# Side-chain substitutions in a minibinder against Thermus FtsE

The starting design is a 69-residue helical minibinder set against FtsE, a cell division ATP-binding protein from Thermus. All structures and effects described here are computer predictions, and no binding has been measured.

Target sequence: MIAFHRVSLEYPRTGTKALYGVSLEVKKGEFVYVVGHSGAGKSTLLSLILRRLVPTQGAVYFAGQNLKALKGDGIAFHRRRIGMVFQDHRLLADMTVEENLRFVLQVQGVPPREWAERIAMALRRVGLFHKKRAFPEELSVGEAQRVALARALLLDPPVILADEPTGNLDPENALQVLDILKAAHQRGATVLVATHSRELLEAYPARVIALKAGQVVRDERPGEGGSIRVREGPDRGGKEEA

Starting design: RMKFQDMLYKAIVYYLKLFLKIKDPKEFEERLREYIRTEGGYDDEEEINELVREVYEYFLDYGADPTKR

Here is the predicted structure of the unmutated complex.
Amino acid sequence: MIAFHRVSLEYPRTGTKALYGVSLEVKKGEFVYVVGHSGAGKSTLLSLILRRLVPTQGAVYFAGQNLKALKGDGIAFHRRRIGMVFQDHRLLADMTVEENLRFVLQVQGVPPREWAERIAMALRRVGLFHKKRAFPEELSVGEAQRVALARALLLDPPVILADEPTGNLDPENALQVLDILKAAHQRGATVLVATHSRELLEAYPARVIALKAGQVVRDERPGEGGSIRVREGPDRGGKEEA
Amino acid sequence: RMKFQDMLYKAIVYYLKLFLKIKDPKEFEERLREYIRTEGGYDDEEEINELVREVYEYFLDYGADPTKR
Repeated sequence: MIAFHRVSLEYPRTGTKALYGVSLEVKKGEFVYVVGHSGAGKSTLLSLILRRLVPTQGAVYFAGQNLKALKGDGIAFHRRRIGMVFQDHRLLADMTVEENLRFVLQVQGVPPREWAERIAMALRRVGLFHKKRAFPEELSVGEAQRVALARALLLDPPVILADEPTGNLDPENALQVLDILKAAHQRGATVLVATHSRELLEAYPARVIALKAGQVVRDERPGEGGSIRVREGPDRGGKEEA
Repeated sequence: RMKFQDMLYKAIVYYLKLFLKIKDPKEFEERLREYIRTEGGYDDEEEINELVREVYEYFLDYGADPTKR
């Protein structure tokens, strides 16, 4: 589903490399944690999958397509296959919950006769149908994040990218967000979660890709290799082939 | 002047109205820029360019090319 072939990214103004020859593959239907400290390259990795960035060296593939080849409307159609969730909810403050979800349906040209049912289903999946007429300022931080999840999942995208989706949440709300992501994965989505939260990894063990200073230092499935923590030095020798 | 984040969210809503109602996209960006100047009180071109770019990225994040209808 997603493949990085020796990907490097250097920002032109500073010469700073955010990624250093990263190779990895995420197969269709996987749930993967991308872990590491702030500045380790997690957001850059997600931005490359979104095609917000183009690598300085190497190539990024999505469903077998080199993302460098995308042009014009191709970028928009690529992003329709991706539900993106950010640490802040990015809800439009002057719109209700229902209107925030409707934004997606409107801009993607979904026929209006489908809107009410799609919005209702999405809000039920996050337990917030009773809040459909609320404005974002009337929501708790956890409720607002669950609305943002409903918006990102609204059209059942095959890939979900979440960048620190629980970073502003207490543990109870964080686990609610995780449960929504688990349910989407169980419906067949490929899910990548950029996080530093041990609580998520303990609550839902899955493959862990650890980044440090723009390099993959670990890539493990739960129960293999015996390590879930992301503090160690390089063990890249075991991943030579990605 | 309006805070950057508040202006961004209002600009997205305004641009949605253009995106849905107007068929000629060549006016979209200039109308958006004028809205940012008048409603937001912005006069620095670099800041206006950044707001326009963020509006475009918001639409792209939800699978819409902001320059096409």

The binder docks through its first and third helices and the loop after them. Its Tyr9, Ile12, Val13, Leu16, Phe19, Tyr58, Phe59 and Tyr62 cover a hydrophobic surface formed by the target's Leu92, Met95, Phe103, Val104 and Val107. Alongside, binder Glu57 and Asp61 face a cluster of target arginines, and Lys10 pairs with target Asp94.

Each mutant is built on and compared with the parent sequence, meaning the best design up to that point.

## 1. p.Phe19Tyr

The p.Phe19Tyr substitution is predicted to be neutral. Either ring rests against the target's Val107 from the first helix, and the added hydroxyl finds no partner on FtsE. Phe19 stays.

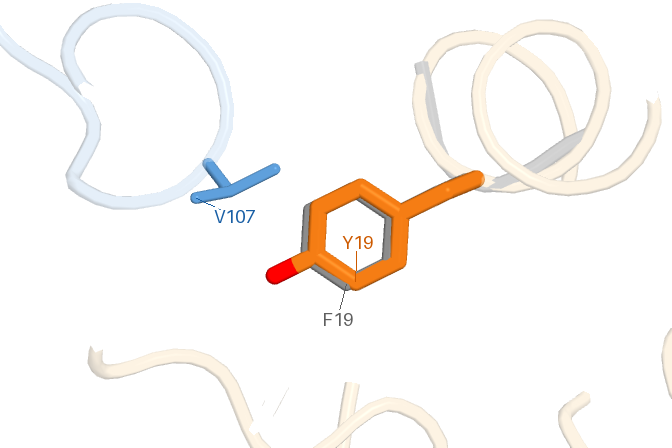
The p.Phe19Tyr substitution beside target Val107, with the old side chain gray, the new one orange and the target's residues blue. Only one of the repeated predictions is pictured each time, with dashes for its possible hydrogen bonds; the description keeps to bonds found in a majority of the models.

## 2. p.Gly63Tyr

With p.Gly63Tyr, predicted affinity is far lower. Gly63, in the loop just past the third helix, makes a backbone hydrogen bond to the target's Arg80, whereas the mutant cannot be docked reliably. Glycine allows close approaches and unusual backbone angles, and a bulky ring probably obstructs one or both.

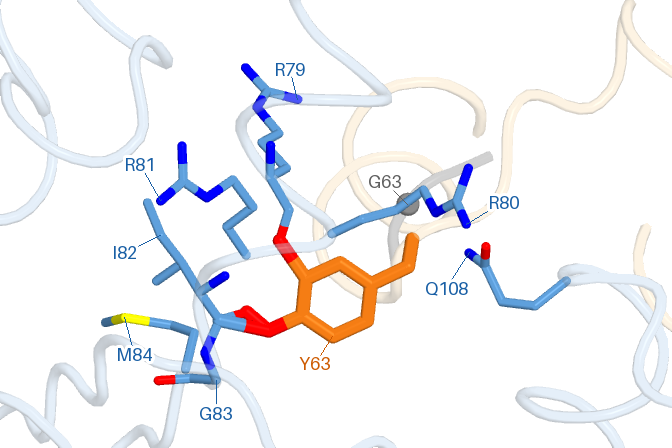
The p.Gly63Tyr substitution with target Arg79 through Met84 and Gln108.

## 3. p.Tyr9His/p.Phe59Ile/p.Ala64Pro

The mutant p.Tyr9His/p.Phe59Ile/p.Ala64Pro scores below the parent sequence. Tyr9 lies against the target's Arg90 and Leu92, but histidine only grazes Leu91 through Ala93. Isoleucine gives up Phe59's hold on target Val107 and just brushes Phe103, which binder Ile12 also leaves. Pro64 keeps the alanine's contact with Val107. Thinner hydrophobic coverage is a plausible cause, though no single substitution can be blamed.

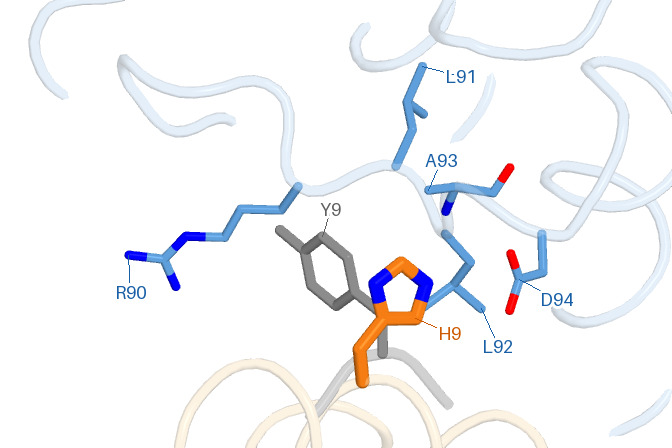
The p.Tyr9His substitution with target Arg90 through Asp94.

## 4. p.Phe59Arg

The p.Phe59Arg mutant is predicted to bind far more weakly. Phe59 reaches from the third helix to the target's Phe103 and Val107, and with arginine there no dependable binding mode emerges. Burying a charge against these nonpolar side chains is likely to be costly.

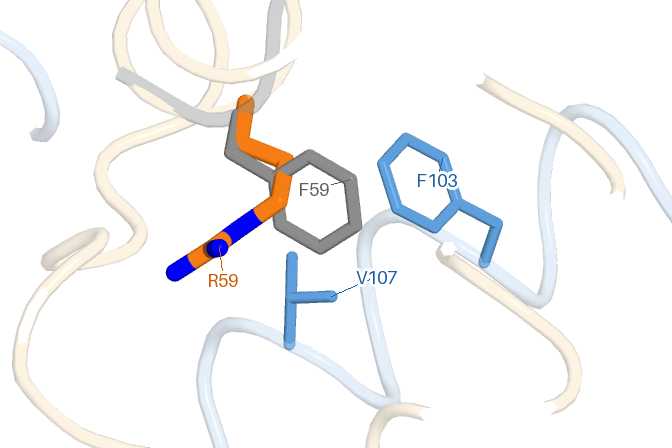
The p.Phe59Arg substitution with target Phe103 and Val107.

## 5. p.Val13Pro/p.Glu57Gln/p.Asp65Asn

Together, p.Val13Pro/p.Glu57Gln/p.Asp65Asn are predicted to be beneficial, and this mutant becomes the parent sequence. In the first helix, Pro13 keeps valine's contact with the target's Met95 but lets go of Leu92. Gln57 trades salt bridges to target Arg52 and Arg79 for simple contact with Arg52. In the loop, Asp65 only skims the target, while Asn65 hydrogen-bonds to its Asp73.

Replacing an acid near another acid with a hydrogen-bond donor is an appealing explanation, but the substitutions arrive together and the credit is uncertain.

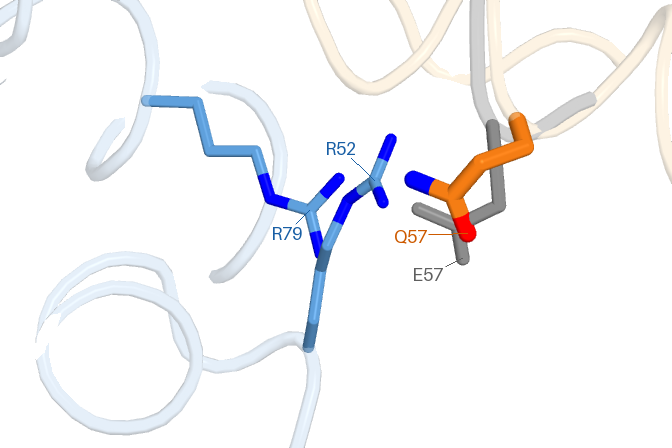
The p.Glu57Gln substitution with target Arg52 and Arg79.

## 6. p.Tyr62Arg

By the score, p.Tyr62Arg is inferior to the parent sequence. Tyr62, at the end of the third helix, nestles among the target's Phe103, Val104 and Arg151 and hydrogen-bonds to that arginine. Arg62 retains the nonpolar neighbors and a backbone hydrogen bond to target Gln108, but puts a positive charge beside Arg151. Binder Tyr58 also slips off target Arg90. Repulsion probably compounds the loss of the ring and its hydroxyl.

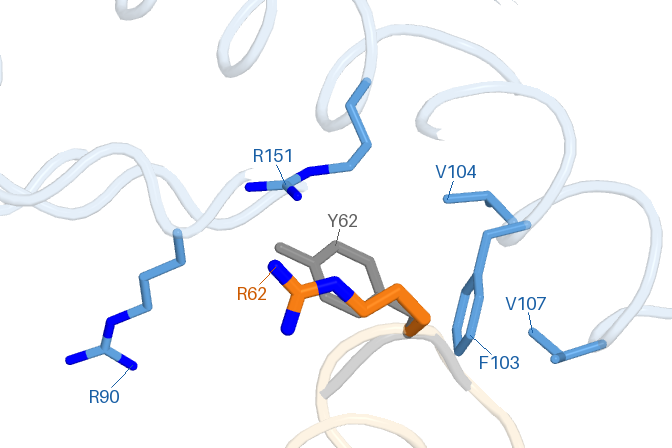
The p.Tyr62Arg substitution with target Arg90, Phe103, Val104, Val107 and Arg151.

## 7. p.Leu16Asn/p.Tyr58Phe/p.Gly63Leu

For p.Leu16Asn/p.Tyr58Phe/p.Gly63Leu, predicted affinity is far lower. In the parent sequence, Leu16 touches the target's Phe103 and Gln106, while Tyr58 hydrogen-bonds to target Arg151 and the backbone of Arg90. The mutant makes the first site polar, removes the hydroxyl from the second and again adds bulk at position 63. Its placement is too uncertain to read new contacts, and any of these changes could contribute.

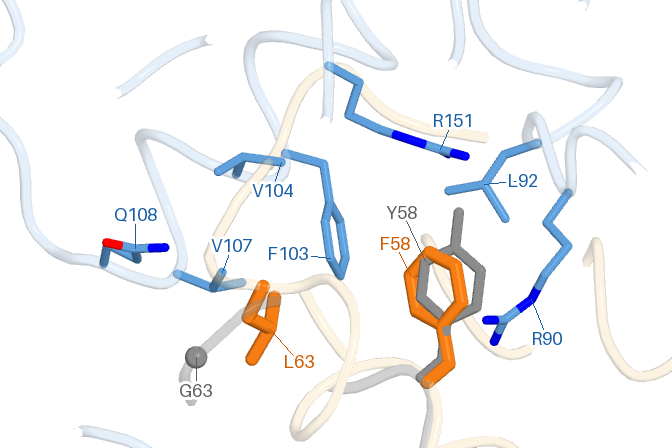
The p.Gly63Leu and p.Tyr58Phe substitutions, laid onto the earlier design's pose, with target residues including Arg90, Phe103, Gln108 and Arg151.

## 8. p.Phe19Leu

The p.Phe19Leu substitution is predicted to be deleterious. Phenylalanine reaches the target's Val107, but leucine keeps no stable contact with FtsE. Since tyrosine is tolerated, the position seems to need the reach of an aromatic ring.

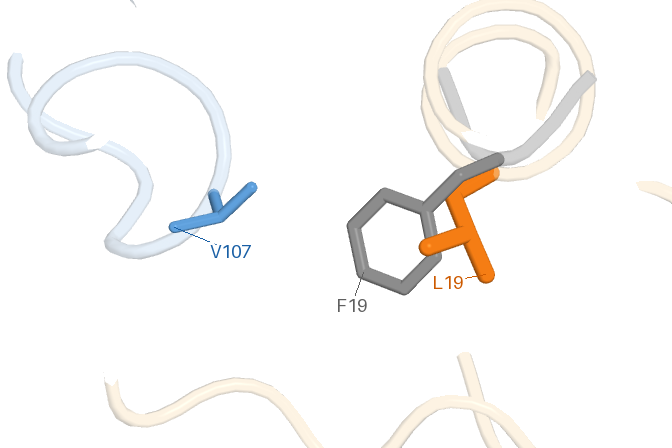
The p.Phe19Leu substitution with target Val107.

## 9. p.Phe28Arg

The p.Phe28Arg mutant scores above the parent sequence and takes its place. Position 28 is in the binder's second helix, where neither residue makes lasting contact with the target. The interface does not explain the gain, which may reflect an effect on the binder's own fold.

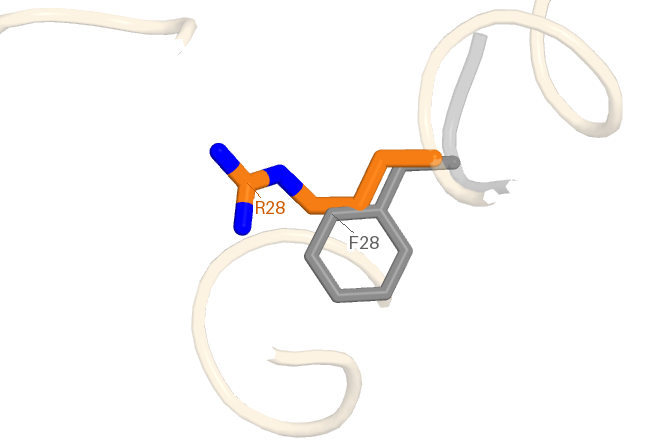
The p.Phe28Arg substitution, with no target residue close enough to be drawn.

## 10. p.Phe59Gln

With p.Phe59Gln, the binder is predicted to bind more weakly. Glutamine still meets the target's Val107 but loses Phe103, and a new contact between binder Leu60 and target Arg79 does not make up for it. As with arginine, a polar side chain appears poorly matched to this patch.

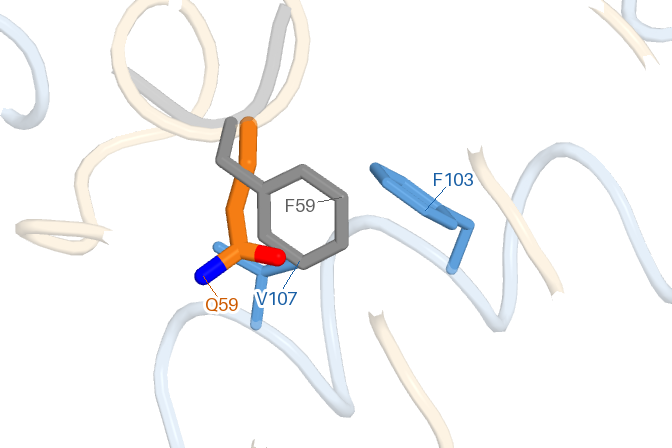
The p.Phe59Gln substitution with target Phe103 and Val107.

## 11. p.Leu16Met/p.Tyr58Leu/p.Phe59Tyr

The combination p.Leu16Met/p.Tyr58Leu/p.Phe59Tyr scores far below the parent sequence. Met16 and Tyr59 keep their predecessors' contacts, and methionine adds the target's Val107. Leu58, however, gives up the hydrogen bonds and the contact with target Arg90 and Leu92, leaving only a glancing touch on Phe103.

The binder shifts, parting its Tyr9 and Asp61 from Arg90 and its Lys10 from target Asp94. This suggests that Tyr58 anchors the pose, although it is never changed alone.

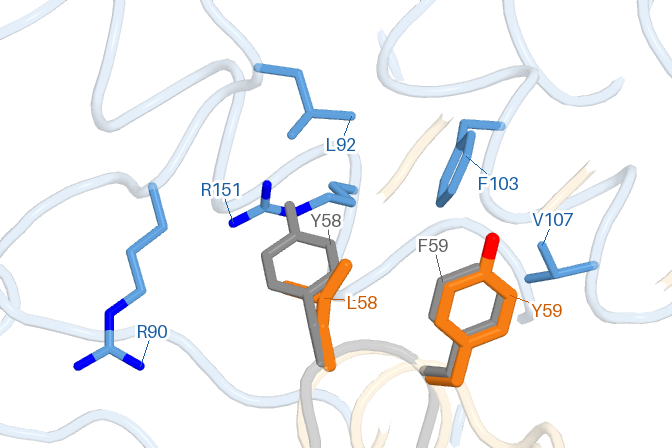
The p.Tyr58Leu and p.Phe59Tyr substitutions with target Arg90, Leu92, Phe103, Val107 and Arg151.

## 12. p.Gln57Glu

Predicted affinity is essentially unchanged by p.Gln57Glu, so Gln57 stays. Glutamate restores the starting design's salt bridges to the target's Arg52 and Arg79, perhaps gaining no more than it costs to pull the charges away from water. The improvement in mutant 5 therefore more likely comes from Pro13, Asn65 or both.

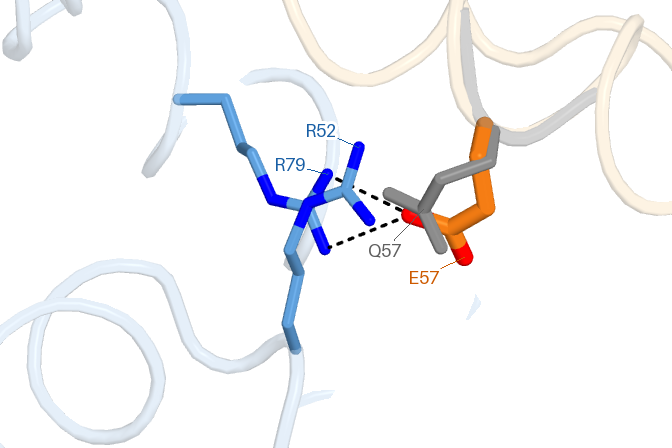
The p.Gln57Glu substitution with target Arg52 and Arg79.

## 13. p.Leu16Phe/p.Gln57Asn/p.Tyr62Leu

The mutant p.Leu16Phe/p.Gln57Asn/p.Tyr62Leu is inferior by the score. Phe16 extends its contacts to the target's Met95 and Val107, and Asn57 stays against Arg52. Leu62 keeps the tyrosine's neighbors but cannot hydrogen-bond to target Arg151.

Elsewhere, binder Leu60 and Asn65 gain contacts, while Lys10, Pro13 and Tyr58 part from target Asp94, Met95 and Arg90, respectively. The missing hydroxyl or crowding by Phe16 could account for the decline.

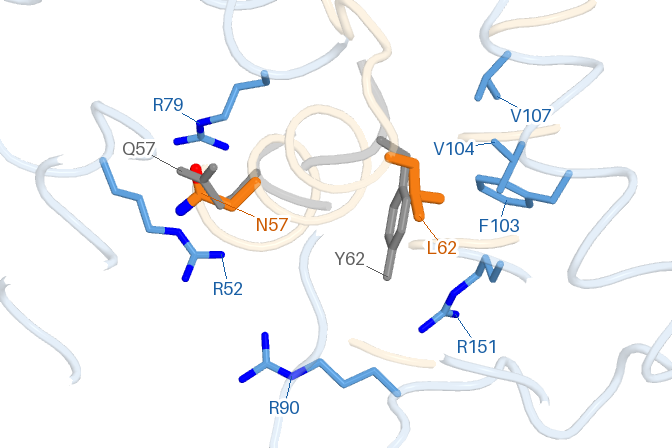
The p.Tyr62Leu and p.Gln57Asn substitutions with target residues including Arg52, Phe103, Val104 and Arg151.

## 14. p.Leu20Asp/p.Tyr62Gln/p.Asn65Tyr

In combination, p.Leu20Asp/p.Tyr62Gln/p.Asn65Tyr are predicted to be deleterious. Asp20 adds a hydrogen bond to the leucine's partner, target Gln106. Gln62 loses the target's Val104 and Arg151, and Tyr65 lies against Gly72 and Asp73 without asparagine's hydrogen bond. Binder Tyr9 and Tyr58 both leave target Arg90.

The effects cannot be separated, but every replacement of Tyr62 coincides with Tyr58 losing this contact, hinting that the tyrosines support each other.

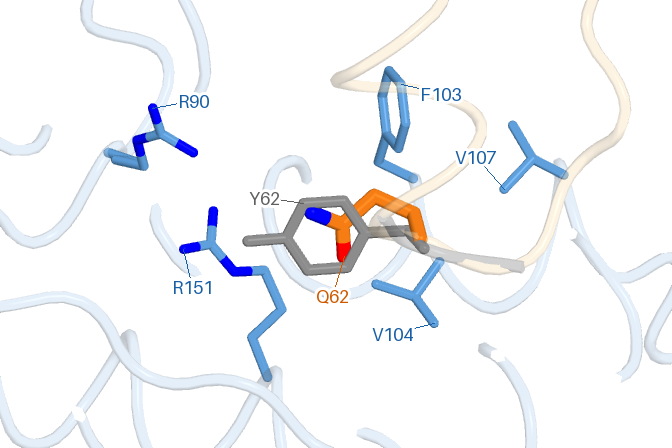
The p.Tyr62Gln substitution with target Arg90, Phe103, Val104, Val107 and Arg151.

## 15. p.Gln57Lys

The p.Gln57Lys mutant scores about level with the parent sequence, which is retained. Where glutamine touches the target's Arg52, lysine brings a like charge close without evident penalty. Acidic, neutral and basic residues all fare similarly here, possibly because water screens the site.

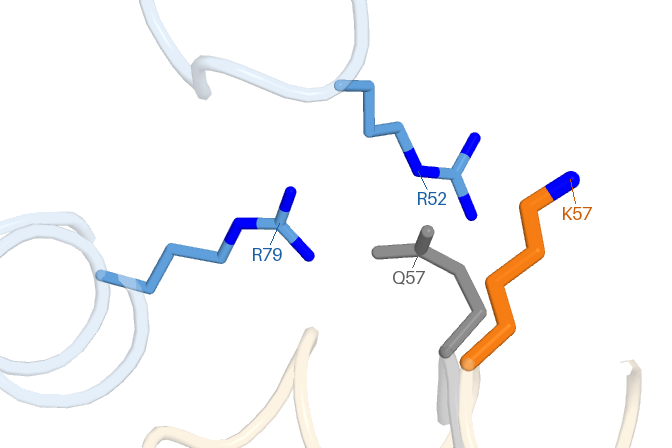
The p.Gln57Lys substitution with target Arg52 and Arg79.

## 16. p.Leu60Ser

The p.Leu60Ser substitution is predicted to be neutral and is not carried forward. Leucine rests on the target's Ala76 from the third helix, whereas serine only skims Arg79, and binder Asp61 loses its salt bridge to that arginine. Both lost contacts appear dispensable.

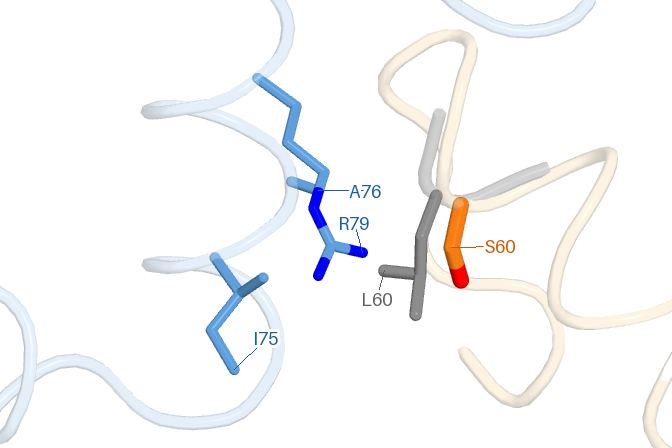
The p.Leu60Ser substitution with target Ile75, Ala76 and Arg79.

## The final design and what FtsE favors

The best design is mutant 9, carrying p.Val13Pro/p.Phe28Arg/p.Glu57Gln/p.Asp65Asn. It scores far above the starting design, and its interface is predicted with confidence.

Final design: RMKFQDMLYKAIPYYLKLFLKIKDPKEREERLREYIRTEGGYDDEEEINELVREVYQYFLDYGANPTKR

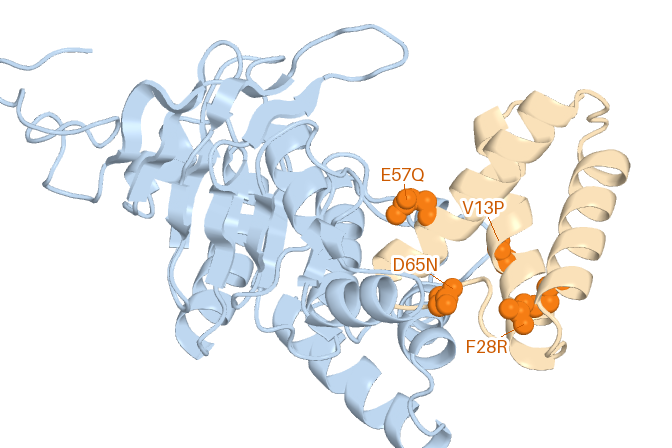
The whole final complex, with the target pale blue, the binder pale orange and the side chains that differ from the start as orange spheres.

The predictions favor an aromatic core over the target's Leu92, Phe103, Val104 and Val107. They support phenylalanine at binder position 59, either phenylalanine or tyrosine at 19, and tyrosine at 62, where the ring covers nonpolar surface and the hydroxyl meets target Arg151. Tyr58 appears to anchor the binder to Arg90 and Arg151, though that evidence comes only from combined substitutions.

Around this core, the models favor glycine at binder position 63, next to target Arg80. Asn65 facing target Asp73 and Pro13 against Met95 belong to a favored combination, and Arg28 helps from outside the interface. Positions 57 and 60 have latitude, and extra salt bridges from 57 bring no predicted gain. The changes to avoid, on these predictions, are bulk at 63, polar or charged residues at 59, a positive charge at 62 and aliphatic replacements for the interface's aromatic rings.